Side-chain substitutions in a minibinder for UPF0235 protein D6786_02875

The target is UPF0235 protein D6786_02875, from a Gammaproteobacteria bacterium.

Target sequence: MTWWRWEGEDLVLLLSIQPRARRDEVTGLHDGRLRLRITAPPVEGKANRHLLGWLADAFGVPRSRVELESGESGRRKRARIHAPGRLPEWFGRLGGEG

Starting binder sequence: SREERERRLAEEAAEELERLMAEGRSPGKYNRMNDILQRFSRRVESEEAFDELERRVRERARRYRGRDVRRALRVFFVMLEHFRRLLRQ

Modelled complex:
């Protein structure tokens, strides 16, 4: 199972989040999820807000086009990006590896 | 030659993409589009190949009308530019 899929024009991502990192970075794939480190503190509201902003920037859309579908609490999350304006470089490098 | 091979690859990919765009709304359409472009990008070495693919897809898409095709083209261009950028690196 791959960590991404298109549903219509939306791109759905399966993520595993590590907060309180030194920098925001994609670290690879694990268990069918994109493993992502973020600098936000391990306070769920702040971590989720940071994540959605980071995704918005990466996929070239306003934050309003990025939503968290599940995993509001916890490290395993599903995010949806409506009509991405671009795909980040790491998207192609990781591809369908899962 | 490389140029001749890449032109043939672009023609083949454009045919696949046209058939996909003509399906209208179909399950997994854009996931299959990504697969087609990924395979193409793995086989070509030049940006000219991406220019050729883009030209062929635009030409073929002119035969179709409607929102589904316009949406498919928009997603295609997002994906195409993504793979083109990976080649530059």
């Amino acid at each position: 199972m791959t960590w991404w899929r298109w549903e219509g024009e939306d791109l759905v991502l399966l993520l595993s989040i590590q907060p309180r990192a030194r920098r925001d970075e994609v670290t690879g794939l694990h268990d069918g999820r994109l493993r992502l480190r973020i600098t936000a503190p391990p306070v769920e509201g702040k971590a989720n807000r940071h994540l959605l902003g980071w995704l918005a920037d990466a996929f070239g859309v306003p934050r309003s086009r990025v939503e968290l579908e599940s995993g509001e609490s916890g490290r395993r999350k599903r995010a949806r990006i409506h009509a991405p304006g671009r795909l980040p470089e790491w998207f192609g490098r990781l591809g369908g590896e899962g | 030659s490389r140029e001749e091979r890449e032109r043939r690859l672009a023609e083949e990919a454009a045919e696949e993409l046209e058939r996909l765009m003509a399906e209208g709304r179909s399950p997994g359409k854009y996931n299959r589009m990504n697969d087609i472009l990924q395979r193409f990008s793995r086989r070509v070495e030049s940006e000219e190949a991406f220019d050729e693919l883009e030209r062929r897809v635009r030409e073929r898409a002119r035969r179709y009308r409607g929102r589904d095709v316009r949406r498919a083209l928009r997603v295609f261009f997002v994906m195409l530019e993504h793979f083109r950028r990976l080649l530059r690196q």

Every structure and binding outcome described here is a computational prediction, and none is a measurement.

Problem. Each variant is built on and compared with the template, the best design so far, which begins as the starting binder. Its Leu9 in helix 1, Arg65 in a loop and Leu87 in helix 4 make no lasting contact with the target. What does Leu9Ile/Arg65Pro/Leu87Ala do?

Solution. Predicted binding is essentially unchanged, and the template stays. The new residues also remain clear of the target, which probably explains their small effect.

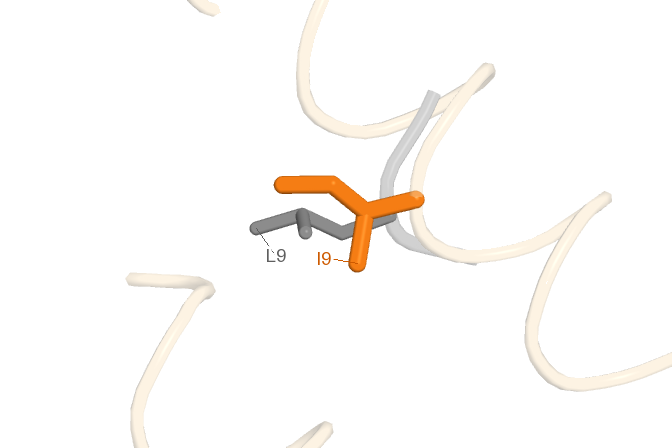
Leu9Ile, with no target residue near enough to draw; close-ups show old side chains in gray, new ones in orange and target residues in blue. The close-ups each come from a single predicted structure, whose polar contacts are dashed; the description keeps to bonds found in a majority of the models.

Problem. At the binder's tip, Gln89 lies against target Glu89 and hydrogen-bonds to it. How does Gln89Met fare?

Solution. The calculation has no real preference, so Gln89 is kept. Methionine still touches Glu89 but gives up the hydrogen bond. That bond seems worth little, perhaps because water competes for it at the end of the chain.

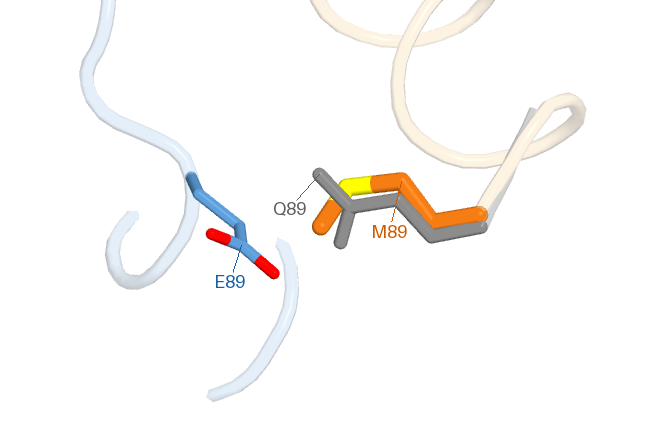
Gln89Met with target Glu89.

Problem. Binder Leu86, in helix 4, rests against target Glu89 and Gly92. What follows from Leu86Tyr?

Solution. The substitution is predicted to impair binding and is dropped. Tyrosine reaches the same residues, but binder Gln89 no longer lies against target Glu89. The larger ring may crowd this end of the interface without finding a new partner.

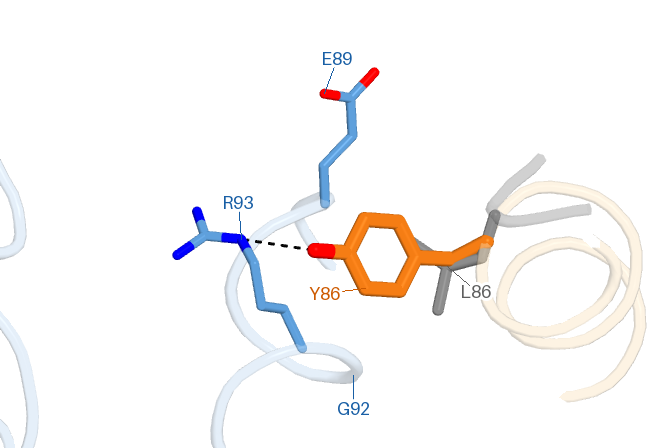
Leu86Tyr with target Glu89, Gly92 and Arg93.

Problem. Binder Asp51, in helix 3, is away from the interface, while Met79, in helix 4, meets target Trp6. What is the effect of Asp51Ser/Met79Gln?

Solution. Predicted binding is far weaker, and the template stands. The variant cannot be placed reliably on the target, so its contacts are unknown. A polar amide is plausibly a poor replacement for methionine's sulfur and carbons beside a tryptophan ring, though Asp51Ser may share the blame.

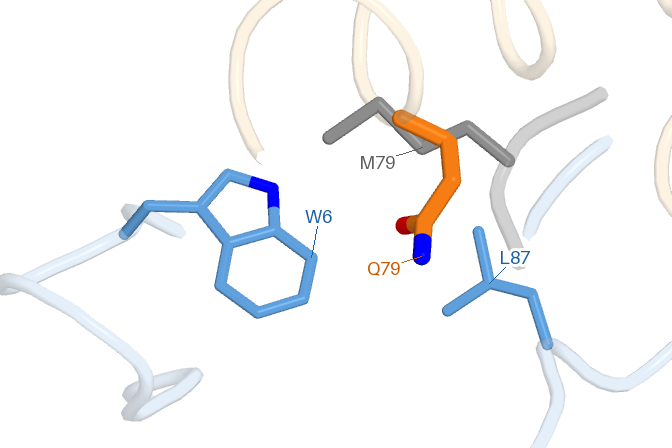
Met79Gln with target Trp6 and Leu87.

Problem. In binder helix 2, Tyr30 covers target Trp6 and Gly8, and Asn31 touches target Arg5 and Trp6, hydrogen-bonding to the Trp6 backbone. Binder Arg85, in helix 4, only grazes target Arg86 and Leu87. How does Tyr30Leu/Asn31Asp/Arg85Gly compare?

Solution. It is disfavored by the calculation and set aside. With no dependable model of the complex, the cause is uncertain. Leucine lacks a flat ring, aspartate cannot donate a hydrogen bond as asparagine can, and glycine tends to loosen a helix. Any of these could matter.

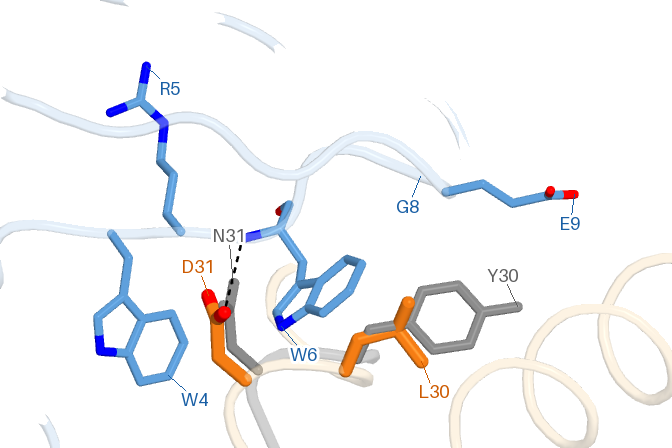
Asn31Asp and Tyr30Leu with target Trp4, Arg5, Trp6, Gly8 and Glu9.

Problem. Binder Leu37 sits in helix 2 without consistently touching the target. Does Leu37Val make a difference?

Solution. It is predicted to improve binding, and the variant becomes the template. Valine is no more in contact than leucine was, but binder Arg85 gains a hydrogen bond to the backbone of target Leu87. The smaller side chain may let the helices settle differently, although the contacts do not show how.

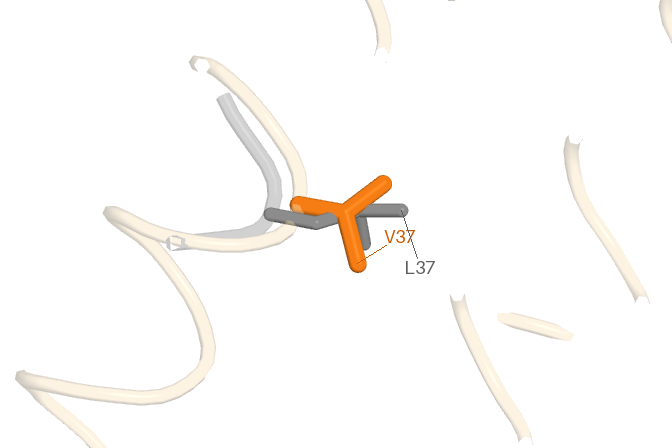
Leu37Val, with no target residue near enough to draw.

Problem. Binder Arg42, in helix 2, brushes target Gly96. Binder His82, in helix 4, nestles among target Leu87, Glu89, Phe91 and Gly92 and hydrogen-bonds to the backbone at Leu87 and Gly92. What happens with Arg42Gly/His82Phe?

Solution. The pair is predicted to diminish binding greatly and is discarded. Gly42 is out of contact. Phe82 keeps histidine's neighbors but has no ring nitrogens for hydrogen bonding, and binder Leu86 and Gln89 lose their snug fit against target Gly92 and Glu89, respectively. Unpaired backbone groups on the target are a likely cost, though glycine could also weaken helix 2.

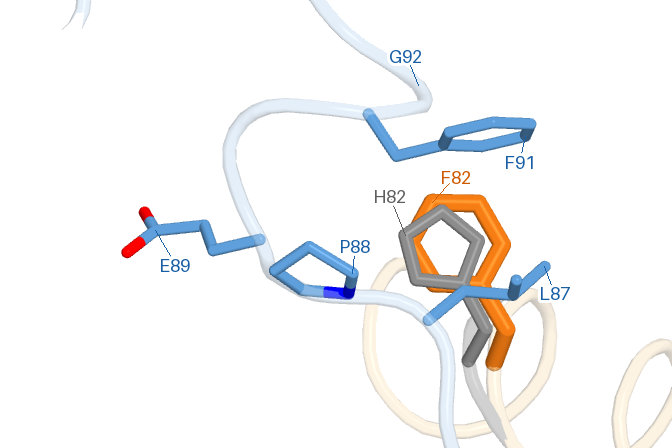
His82Phe with target Leu87, Pro88, Glu89, Phe91 and Gly92.

Problem. The template's Tyr30 lies over target Trp6 and Gly8, and its Leu86 touches target Gly92. What comes of Tyr30Arg/Leu86Val?

Solution. This variant is computed to be strongly unfavorable and is not kept. No trustworthy binding arrangement emerges. Flexible, charged arginine may cover Trp6 poorly, and valine is both shorter than leucine and less suited to a helix. Their effects cannot be separated.

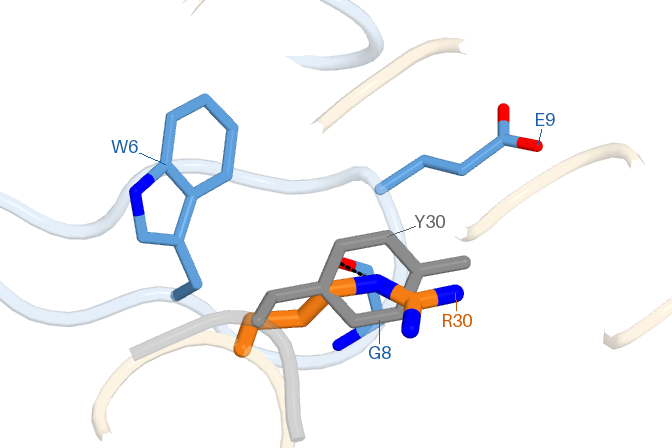
Tyr30Arg with target Trp6, Gly8 and Glu9.

Problem. Binder Asn34, in helix 2, touches target Trp4, while binder Gln89 lies against target Glu89 and now hydrogen-bonds to both it and target Arg93. What does Asn34Tyr/Gln89Leu do?

Solution. The pair is predicted to boost binding greatly, giving a new template. Tyr34 spans target Trp4 and Phe91, and Leu89 touches Glu89 without hydrogen bonds. Binder Arg74 gains a hydrogen bond to the backbone of target Ala83, although binder Arg74 and Arg85 now approach the like charges of target Arg65 and Arg86, respectively. A broad ring probably suits the aromatic patch better than a small amide does.

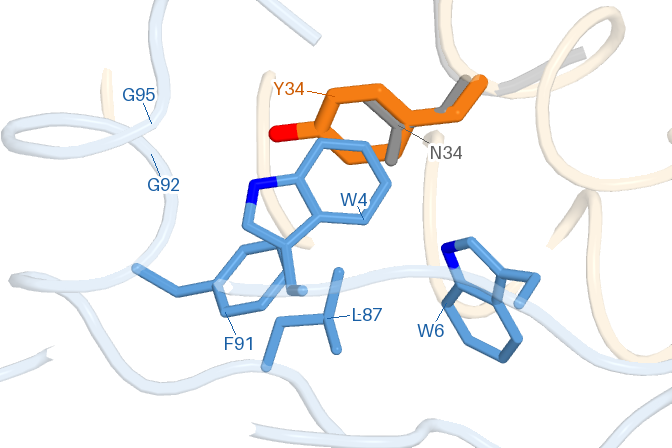
Asn34Tyr with target Trp4, Trp6, Leu87, Phe91, Gly92 and Gly95.

Problem. Binder Leu89 rests on target Glu89. What happens when Leu89Gln restores the original residue while Tyr34 stays?

Solution. Predicted binding hardly moves, so the template retains Leu89. Glutamine regains its hydrogen bond to Glu89, while the Arg74 backbone bond and both like-charge approaches disappear. Since the advantage survives without leucine, Asn34Tyr appears responsible for the preceding gain.

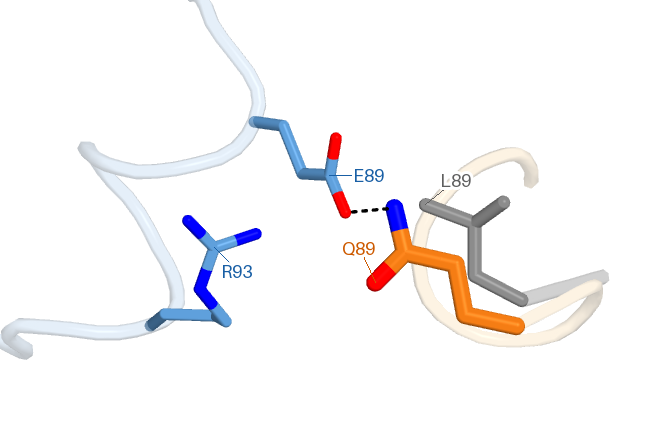
Leu89Gln with target Glu89 and Arg93.

Problem. Binder Gln38, in helix 2, skims target Gly95 and Gly96. In helix 4, Val75 touches target Trp6 and Glu9, and Arg85 sits near the positive charge of target Arg86. How does Gln38Ala/Val75Ala/Arg85Glu fare?

Solution. The calculation favors it, and all three substitutions enter the template. None of the new residues holds a contact with the target, but binder Tyr30 now reaches target Glu9 and Tyr34 reaches target Leu87. Glutamate removes a likely repulsion, and the alanines may let the tyrosines settle closer. No one substitution can be given the credit.

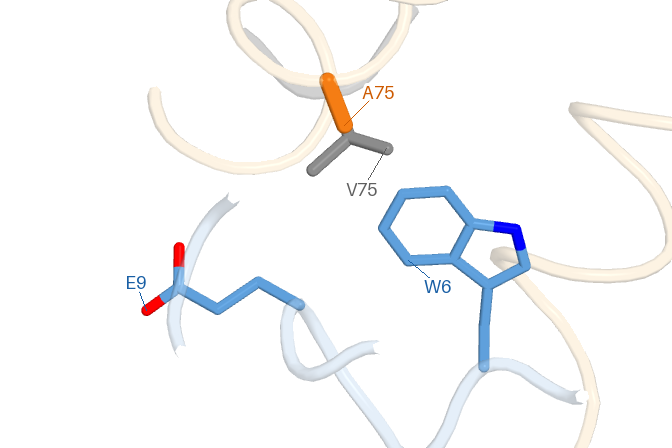
Val75Ala with target Trp6 and Glu9.

Problem. The binder's loop residue Arg65 and its helix 4 residues Arg70 and Leu80 all lack regular contact with the target. What is the result of Arg65Gly/Arg70Glu/Leu80Asn?

Solution. Predicted binding is much weaker, and the template is unchanged. The new residues do not touch the target either, yet the binder moves: His82 loses target Phe91, and Arg74 leaves the vicinity of target Arg65. Direct contacts do not explain this. Replacing a hydrophobic leucine with asparagine might disturb the binder's fold, but the other substitutions could contribute.

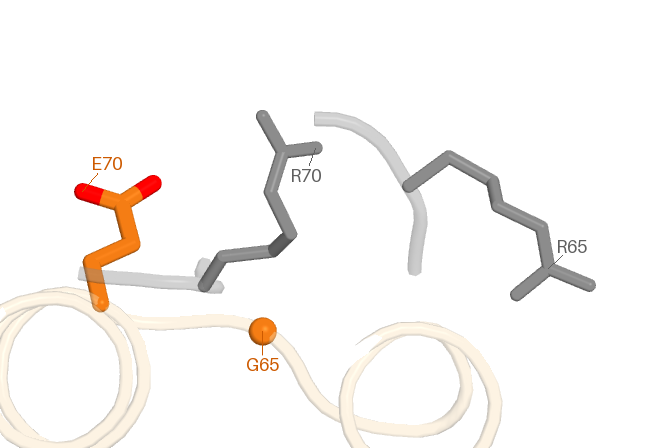
Arg70Glu and Arg65Gly, with no target residue near enough to draw.

Problem. Binder Tyr34 touches target Trp4, Leu87 and Phe91. In helix 4, Arg71 forms a salt bridge with target Glu9, and Val78 lies along target Gly85, Arg86 and Leu87. How does Tyr34Met/Arg71Glu/Val78Ile compare?

Solution. It is strongly disfavored by the calculation and is dropped. Met34 loses Leu87, Ile78 loses Gly85, and Glu71 places a negative charge beside Glu9, which now pairs with binder Arg74. Repulsion and poorer nonpolar fit probably outweigh that replacement salt bridge, in unknown proportions.

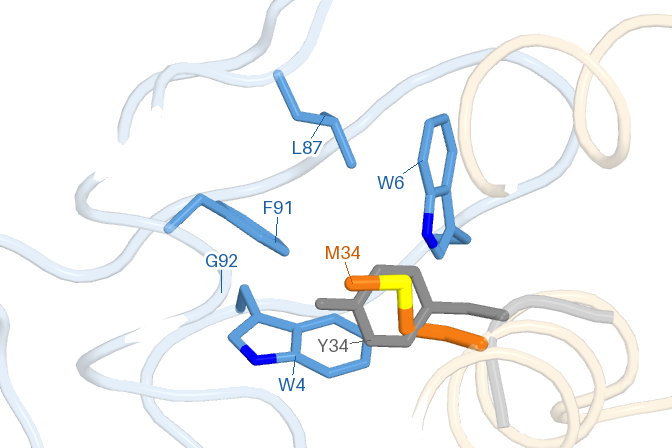
Tyr34Met with target Trp4, Trp6, Leu87, Phe91 and Gly92.

Problem. Binder Arg71 pairs with target Glu9. One helical turn along, Arg74 lies against target Ala83 and hydrogen-bonds to the backbone at Ala83 and Pro84, close to target Arg65. What does Arg71Gln/Arg74His do?

Solution. The pair is computed to be unfavorable, so both arginines stay. Gln71 still touches Glu9 but offers a neutral hydrogen bond in place of the salt bridge. The shorter His74 scarcely reaches Ala83 and Pro84. Relief from the like charge of target Arg65 apparently does not repay these losses.

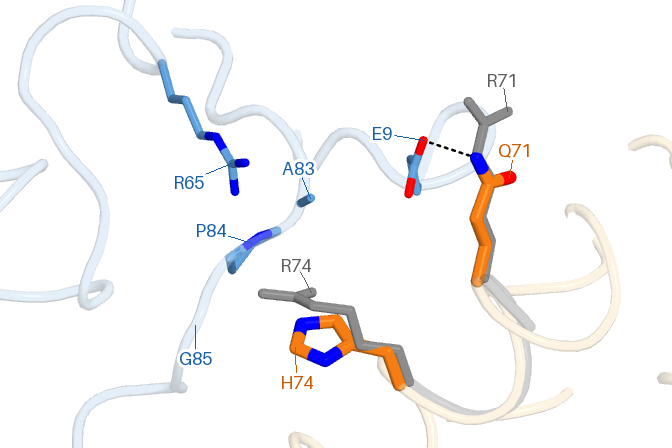
Arg74His and Arg71Gln with target Glu9, Arg65, Ala83, Pro84 and Gly85.

Problem. Binder Asn31 sits against target Trp6 and hydrogen-bonds to its backbone. What follows from Asn31Trp?

Solution. The substitution is predicted to impair binding severely and is not carried forward. Trp31 touches target Trp4 instead, and the backbone bond is gone. The binder is displaced, with His82 losing target Phe91. This site seems to need a compact hydrogen-bonding group, and the bulky ring probably does not fit.

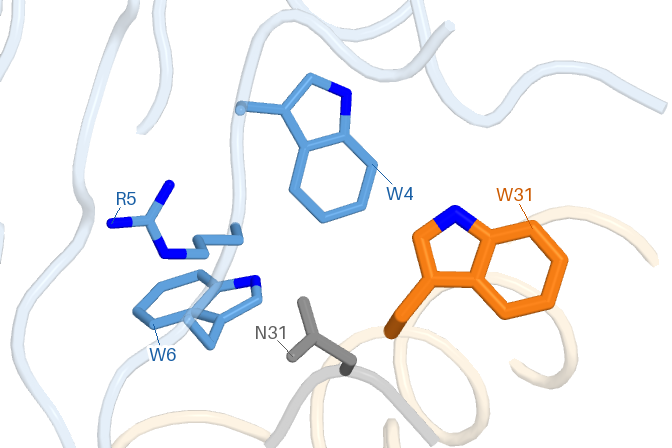
Asn31Trp with target Trp4, Arg5 and Trp6.

Problem. Binder Glu23, Asp35 and Glu47, in helices 1, 2 and 3, form no persistent contacts with the target. What is the effect of Glu23Met/Asp35Glu/Glu47Asp?

Solution. Predicted binding stays about level, and the template is retained. The replacements also remain off the interface, and two preserve the charge, which may be why so little changes.

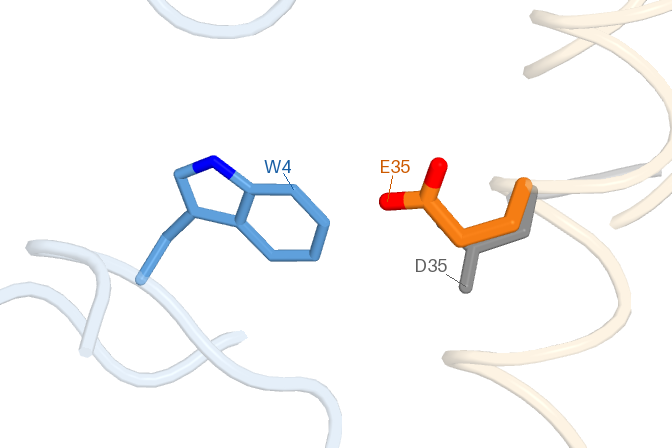
Asp35Glu with target Trp4.

The best design overall carries Asn34Tyr/Leu37Val/Gln38Ala/Val75Ala/Arg85Glu/Gln89Leu. Its predicted binding is far stronger than that of the starting binder, and its interface is modelled with confidence.

Final binder sequence: SREERERRLAEEAAEELERLMAEGRSPGKYNRMYDIVARFSRRVESEEAFDELERRVRERARRYRGRDVRRALRAFFVMLEHFRELLRL

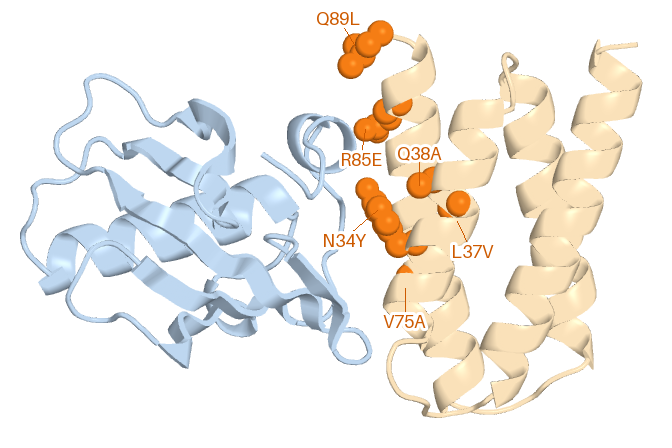
The whole final complex, with the target in pale blue, the binder in pale orange and the side chains that differ from the start as orange spheres.

Against this target, the predictions favor nonpolar cover for Trp4, Trp6, Leu87 and Phe91, combined with hydrogen bonds to the backbone. The clearest evidence is for tyrosine at binder position 34, spanning Trp4, Leu87 and Phe91, and for a small polar asparagine at 31, bonded to the Trp6 backbone. Combined substitutions give less direct support to Tyr30 and Met79 against target Trp6, Val78 along the target's Gly85 to Leu87 loop, and His82 bonded to the target backbone at Leu87 and Gly92. They also support long, positive side chains at 71, for target Glu9, and at 74, for the backbone of target Ala83 and Pro84.

At the margins, the calculation prefers leucine to tyrosine at binder position 86 and valine to leucine at 37, and it favors Ala38, Ala75 and Glu85 as a set. Position 89 accepts glutamine, methionine or leucine. The predictions argue against bulky rings at 31 or 86 and, more tentatively, against a negative charge facing target Glu9, a polar residue at 79 or a purely nonpolar ring at 82. Residues away from the target also call for care, since changing binder positions 65, 70 and 80 together is computed to be very costly.